Target, an ATP-cone domain-containing protein from a Candidatus Diapherotrites archaeon: MTHTLHIVKRKGHKEPFDEKKAYGSVYWACASAHVHKGECERIAAKAVKALNDFIQDKKEVDSGDLFDFLGRELEKHHKDAAYMFRSHRDLS

Starting antibody Fv, numbered sequentially along each chain: VH: EVQLVESGGGLVQPGGSLRLSCVASGFTDSPGEMNWVRQAPGKGLEWLSYISASGKNKYYADSVKGRFTISRDNAKNSMYLQMNSLRAEDTAVYYCVRFQVERSSDGKTILVQSWGQGTLVTVSS VL: DIVMTQSPLSLPVTPGEPASISCRSSQSAVIFGLNVLDWYLQKPGQSPQLLIYLAYKRISGVPDRFSGSGSGTDFTLKISRVEAEDVGVYYCMQYADSYTFGQGTRLEIK

Predicted starting complex, target first:
Amino acid sequence: MTHTLHIVKRKGHKEPFDEKKAYGSVYWACASAHVHKGECERIAAKAVKALNDFIQDKKEVDSGDLFDFLGRELEKHHKDAAYMFRSHRDLS
Amino acid sequence: EVQLVESGGGLVQPGGSLRLSCVASGFTDSPGEMNWVRQAPGKGLEWLSYISASGKNKYYADSVKGRFTISRDNAKNSMYLQMNSLRAEDTAVYYCVRFQVERSSDGKTILVQSWGQGTLVTVSS
Amino acid sequence: DIVMTQSPLSLPVTPGEPASISCRSSQSAVIFGLNVLDWYLQKPGQSPQLLIYLAYKRISGVPDRFSGSGSGTDFTLKISRVEAEDVGVYYCMQYADSYTFGQGTRLEIK
Repeated sequence: MTHTLHIVKRKGHKEPFDEKKAYGSVYWACASAHVHKGECERIAAKAVKALNDFIQDKKEVDSGDLFDFLGRELEKHHKDAAYMFRSHRDLS
Repeated sequence: EVQLVESGGGLVQPGGSLRLSCVASGFTDSPGEMNWVRQAPGKGLEWLSYISASGKNKYYADSVKGRFTISRDNAKNSMYLQMNSLRAEDTAVYYCVRFQVERSSDGKTILVQSWGQGTLVTVSS
Repeated sequence: DIVMTQSPLSLPVTPGEPASISCRSSQSAVIFGLNVLDWYLQKPGQSPQLLIYLAYKRISGVPDRFSGSGSGTDFTLKISRVEAEDVGVYYCMQYADSYTFGQGTRLEIK
């Protein structure tokens, strides 16, 4: 009995939510846009915190909704990194 | 196309202070992060400082931490480097640098980097 | 801090011949699967210009005779056929942990 959030993929398959994957995807986008390490860490942490608040009472979330949410959160912090993130969808 | 112009360089004695400015023009979009990089005469490149687009988050190389302060005024499209407690080893050409992501005509992402022409700071005892 | 070591420091090349510049980092320059490494060229009398980012991606307008490769701690810039306009100092820079440039490689014709 775990209260693990599951991500619903495009074909209905489920996998557990992996916070590290979400963090890494945001960090990846920032780093590819030459964002400084400290700022990459700050932005990725804030985006994941916002994502956790978004999903905190859910058992399942569509992977597309997570992707769209992270893209919007990242855009608040770094417009170019958000563009890189949206152009390279890997979380689906 | 972004153009960057540094100013404020000059001759200063050890222990002195200078304030460098970098004015950006030709923006296609909102302000982005900005950096200072220097190059001592006949030497290589050294990154010094980074400031986020909002101006709230700042990072420094260990060689200048505590002596240099980066800031920006987005209303003026300007970035500054306040340099205190200057040393002979701070003698260099100082560049401002900006990254920007733009869309090419075929819709692909293009990374664009702009460097100013540099401003010379000479710290002489 | 991550130290970047370039070799050779001086690289005389006959026009039309290939050139290769090595860059080694003291720690991995990989962040979440990205090789976060740039190559810059500073032509005589000019500001530096970015040639390659993410170890292999050419900036728009950079000729395809320039190529970057490598991963982890070992990176290489290759010029398949050196031209007179390629003269200058080449720098690698890591951006995995702050930013650190290599000491530079001076490419000269001869």

All structures and effects on binding described here are computed, and none has been tested by experiment.

## Step 1

Could light-chain D97E cost the binder some of its grip on the target? Yes, the predicted grip loosens. Asp97 forms a salt bridge with target Lys37, whereas Glu97 only rests against it. The charge is unchanged, so the extra methylene probably misplaces the carboxylate. The starting design remains the parent sequence.

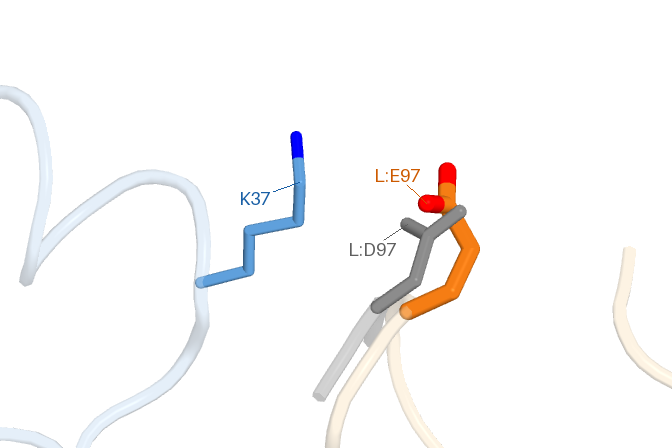
Light-chain D97E beside target Lys37, with the old side chain gray, the new one orange and the target blue. In every panel, a dashed line is a polar contact in that particular model; the text counts only contacts that most of the models share.

## Step 2

Is the interaction likely to be reinforced by light-chain F32Y? Yes, it is predicted to strengthen. Phe32 lies against target Tyr23, Gly24 and Tyr27, and Tyr32 trades Tyr23 for Trp28. Light-chain Tyr95 also gains a hydrogen bond to target His34. The ring may sit better along this aromatic stretch of helix. F32Y joins the parent sequence.

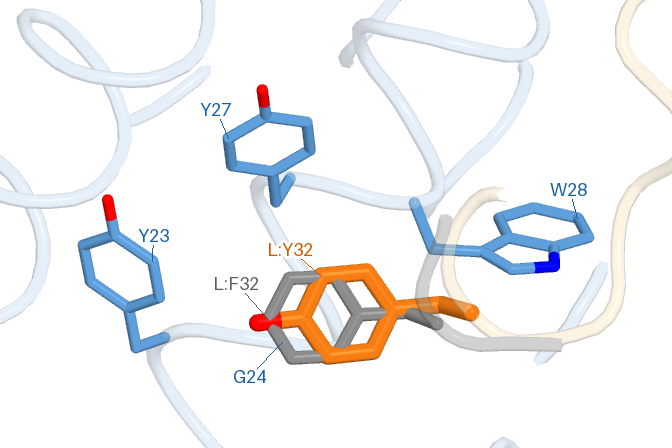
Light-chain F32Y with target Tyr23, Gly24, Tyr27 and Trp28.

## Step 3

If we introduce light-chain Y99S, should we expect the binder to improve? No, expect a decline. Tyr99 presses against target His36 and hydrogen-bonds to the backbone of His34 and His36. Serine, apparently too short, makes no lasting contact, and neighboring light-chain Asp97 and Ser98 lose their salt bridge and hydrogen bond. Tyr99 stays.

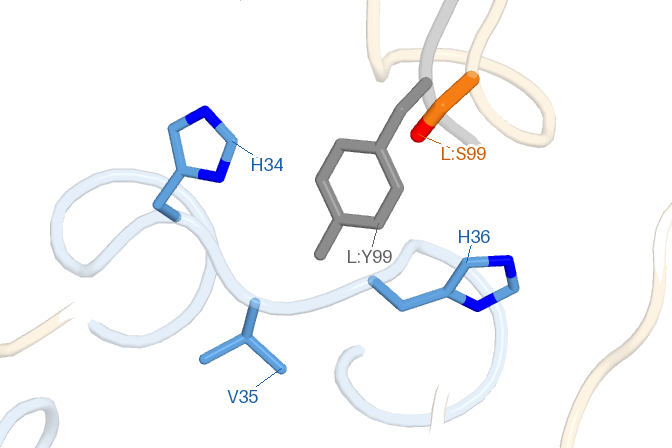
Light-chain Y99S with target His34, Val35 and His36.

## Step 4

Could light-chain S98N loosen the binder's grip? No, the modeled grip stays about as before. Asn98 gives up serine's packing against target His36 but still hydrogen-bonds to it, which suggests that either small polar side chain serves. The parent sequence keeps serine.

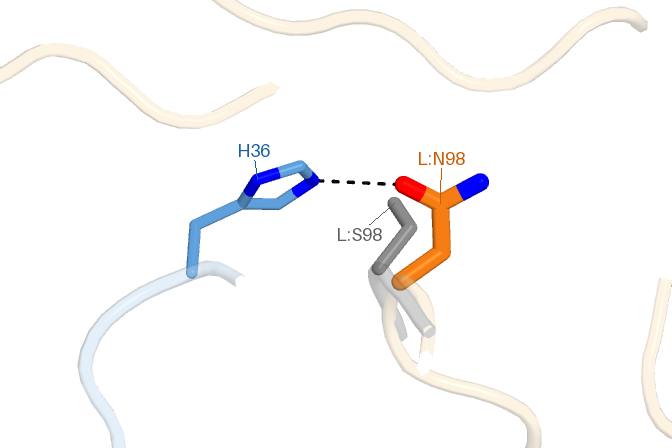
Light-chain S98N beside target His36.

## Step 5

Are light-chain L34A and Y99D likely to reinforce the interaction? No, they are predicted to undermine it. Leu34 nestles against target Trp28 and Ser32, while alanine only grazes Trp28 and Ala31. Asp99 loses tyrosine's backbone hydrogen bonds and scarcely reaches target His36. Both substitutions remove bulk, so either could be responsible, and neither is kept.

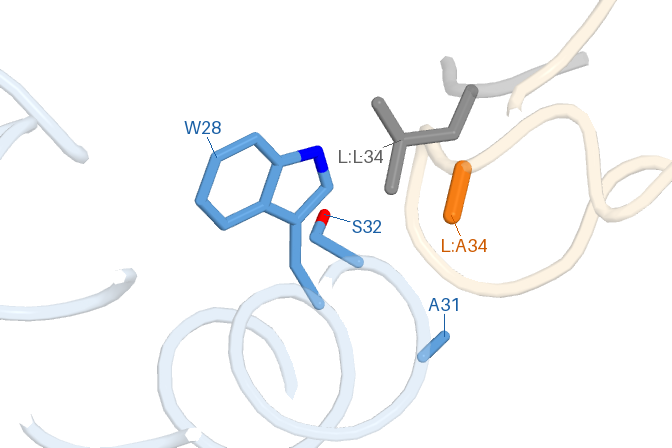
Light-chain L34A with target Trp28, Ala31 and Ser32.

## Step 6

Should we expect an improvement from heavy-chain T109I? No, expect no meaningful change. Thr109 touches target Tyr83, and the more hydrophobic isoleucine reaches Met84 as well. The added contact brings no evident benefit, and threonine stays.

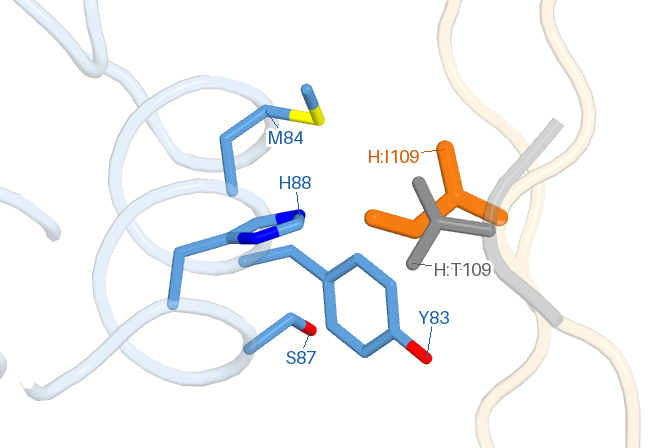
Heavy-chain T109I with target Tyr83, Met84, Ser87 and His88.

## Step 7

Could heavy-chain F99E and R103L cost the binder some grip? Yes, the predicted grip loosens greatly. Glu99 keeps phenylalanine's contact with target His34 and adds a hydrogen bond, while Leu103 loses arginine's hydrogen bond and packing with target Tyr83. Burying a charge in place of a ring may be costly, as may losing the arginine. The pair is dropped.

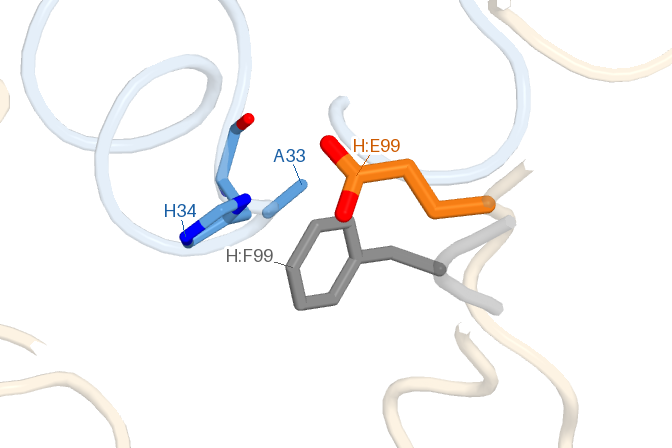
Heavy-chain F99E with target Ala33 and His34.

## Step 8

Is binding likely to be reinforced by heavy-chain Y59D with light-chain Y99L? No, it is predicted to be severely undermined. Tyr59 spans target His36, Gly38 and Glu39, hydrogen-bonding to the last two. Asp59 engages only His36 and may be unwelcome near the acidic Glu39. Leu99, lacking a hydroxyl, loses tyrosine's bonds to the target backbone. Either loss could dominate, and both tyrosines stay.

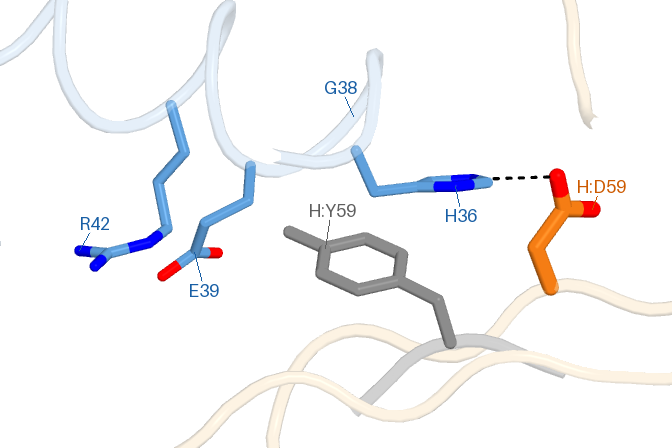
Heavy-chain Y59D with target His36, Gly38, Glu39 and Arg42.

## Step 9

If we introduce heavy-chain L111Y and light-chain S98N, should the binder improve? Yes, improvement is expected. Leu111 only brushes target His34, Tyr111 has no persistent target contact, and Asn98 retains the hydrogen bond to target His36. Elsewhere, heavy-chain Gln100 and Glu102 come to rest on target Asp80 and Met84, while heavy-chain Val101 loses its backbone bond to Asp80.

Since S98N alone is neutral, Tyr111 or the combination may reshape the heavy-chain CDR3 loop, though direct contacts do not explain the gain. Both substitutions enter the parent sequence.

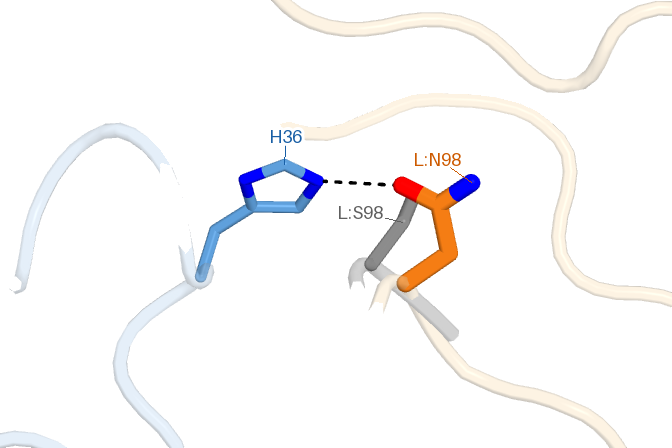
Light-chain S98N beside target His36.

## Step 10

Could heavy-chain F99N and I110V weaken the binder's hold? Yes, the computed hold weakens. Phe99 leans on target His34, whereas Asn99 merely skims His34 and Asp80. Neither residue at heavy-chain position 110 steadily touches the target, so suspicion falls on the lost ring, although this pair cannot establish that. Both are discarded.

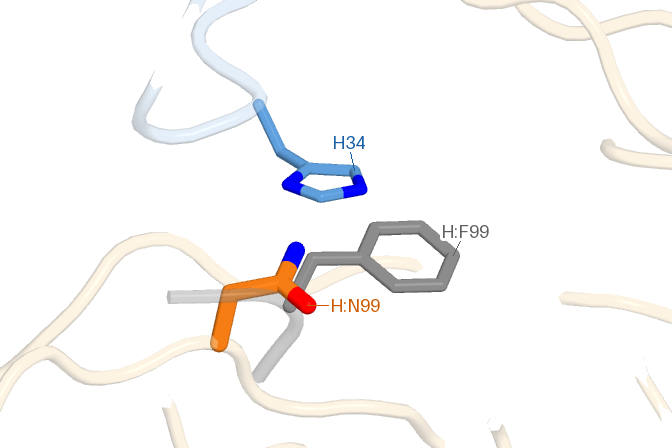
Heavy-chain F99N beside target His34.

## Step 11

Is heavy-chain R103L alone likely to reinforce the interaction? No, it is predicted to undermine it. In the current parent sequence, Arg103 forms a salt bridge with target Asp80. Leu103 bonds to Asp80 through its backbone and touches target Tyr83, but these contacts apparently cannot replace the charge pairing. Arginine stays.

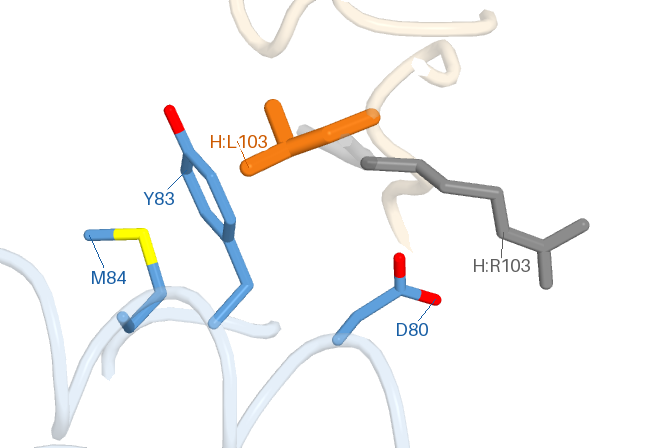
Heavy-chain R103L with target Asp80, Tyr83 and Met84.

## Step 12

Should we expect heavy-chain S104N to improve the binder? No, expect much the same binding. Serine and asparagine both sit against target Tyr83, so the larger amide seems to add nothing. The parent sequence is unchanged.

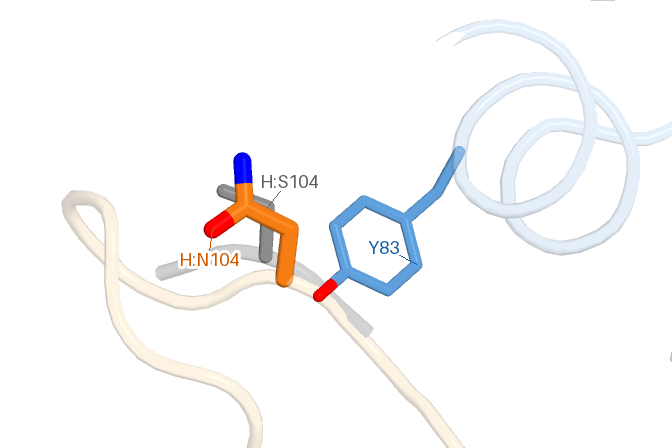
Heavy-chain S104N beside target Tyr83.

## Step 13

Could light-chain I31V cost some grip? No, the predicted grip holds about steady. Valine is one carbon smaller yet meets the same target residues, Tyr27 and Ala31, so either branched hydrophobic side chain appears adequate. Isoleucine is retained.

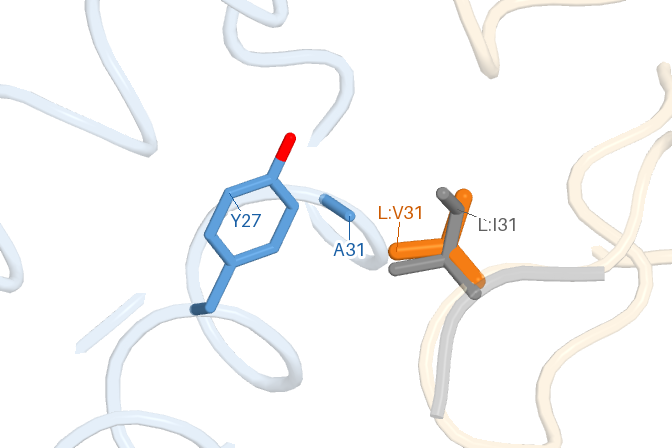
Light-chain I31V with target Tyr27 and Ala31.

## Step 14

Is the interaction likely to be reinforced by heavy-chain F99N on its own? No, the modeled interaction weakens. Packing against target His34 again fades to a glancing touch, and heavy-chain Arg103 loses its salt bridge to target Asp80. This substitution is thus enough for a decline without I110V, perhaps because the ring both covers His34 and supports its own loop. Phe99 stays.

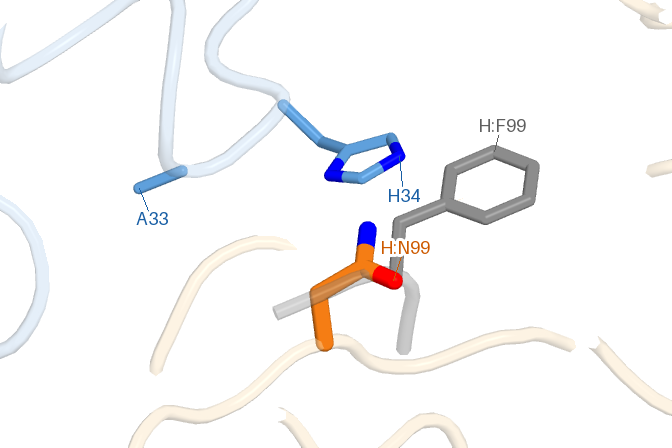
Heavy-chain F99N with target Ala33 and His34.

## Step 15

If we introduce heavy-chain N57D and T109P, should we expect improvement? No, expect a decline. Asn57 hydrogen-bonds to target Glu39, whereas Asp57 sets a negative charge beside it. Pro109 still touches target Tyr83 but loses threonine's hydrogen bond. Repulsion, lost bonds and a constrained backbone could all contribute, and neither substitution is kept.

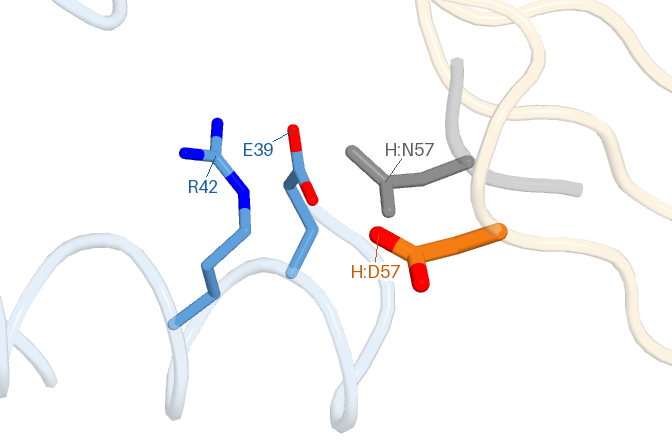
Heavy-chain N57D with target Glu39 and Arg42.

## Step 16

Could heavy-chain F99S with light-chain D97S cost the binder its grip? Yes, a large part of it, by prediction. Ser99 loses the ring's contact with target His34, and Ser97 hardly reaches target Lys37, against which aspartate rests. Shortening both side chains probably leaves gaps, but their shares of the loss cannot be separated. The parent sequence stands.

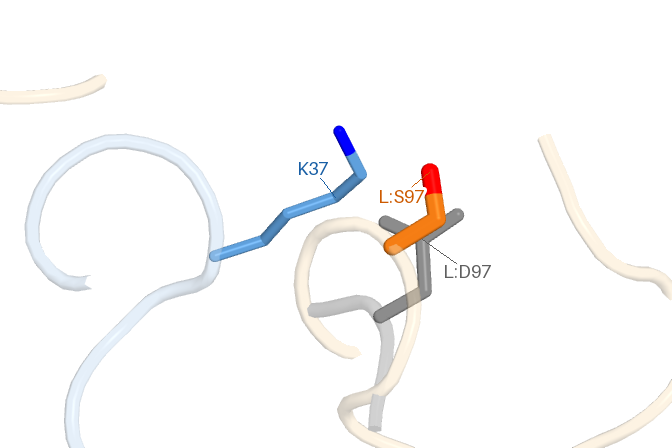
Light-chain D97S beside target Lys37.

## Step 17

Are heavy-chain Q100S and S104N likely to reinforce the interaction? No, they are predicted to leave it about as is. Ser100 exchanges glutamine's contact with target Asp80 for hydrogen bonds to target His78 and the Ala33 backbone, while Asn104 loses serine's contact with target Tyr83. Gains and losses may cancel, and the pair is not adopted.

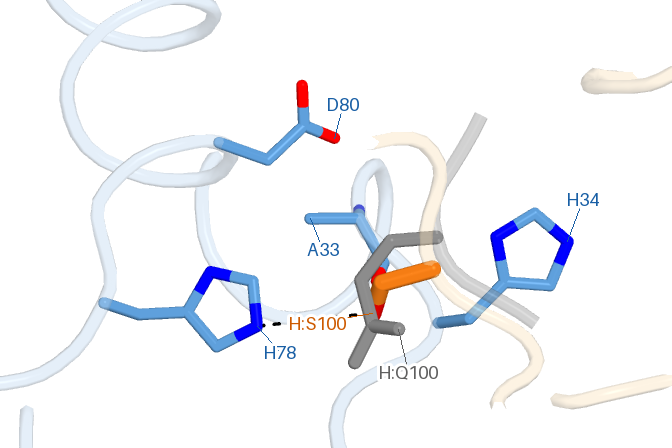
Heavy-chain Q100S with target Ala33, His34, His78 and Asp80.

## What this target wants

The best design overall carries light-chain F32Y and S98N and heavy-chain L111Y. It is predicted to bind better than the start, with a confidently modeled interface.

Final sequence: VH: EVQLVESGGGLVQPGGSLRLSCVASGFTDSPGEMNWVRQAPGKGLEWLSYISASGKNKYYADSVKGRFTISRDNAKNSMYLQMNSLRAEDTAVYYCVRFQVERSSDGKTIYVQSWGQGTLVTVSS VL: DIVMTQSPLSLPVTPGEPASISCRSSQSAVIYGLNVLDWYLQKPGQSPQLLIYLAYKRISGVPDRFSGSGSGTDFTLKISRVEAEDVGVYYCMQYADNYTFGQGTRLEIK

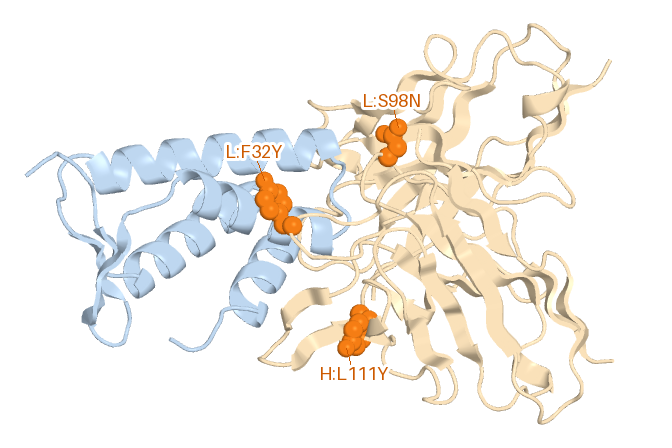
The final complex, with the target pale blue, the binder pale orange and the changed side chains as orange spheres.

The predictions favor aromatic side chains around the target's His34 and His36 loop, most clearly heavy-chain Phe99 and light-chain Tyr99. Heavy-chain Tyr59 probably belongs with them, though it is changed only in a pair. Along target Gly24 to Ser32, they favor tyrosine over phenylalanine at light-chain position 32, with isoleucine or valine at 31 and probably leucine at 34.

Among polar contacts, they favor heavy-chain Arg103 opposite target Asp80, and light-chain Asp97 over glutamate opposite target Lys37. Light-chain position 98 accepts serine or asparagine, with the gain appearing when asparagine accompanies heavy-chain Tyr111.

The predictions argue against shrinking the central aromatics and, less certainly, against placing acids near target Glu39. Extra bulk at heavy-chain positions 104 and 109 appears tolerated, but brings no expected gain.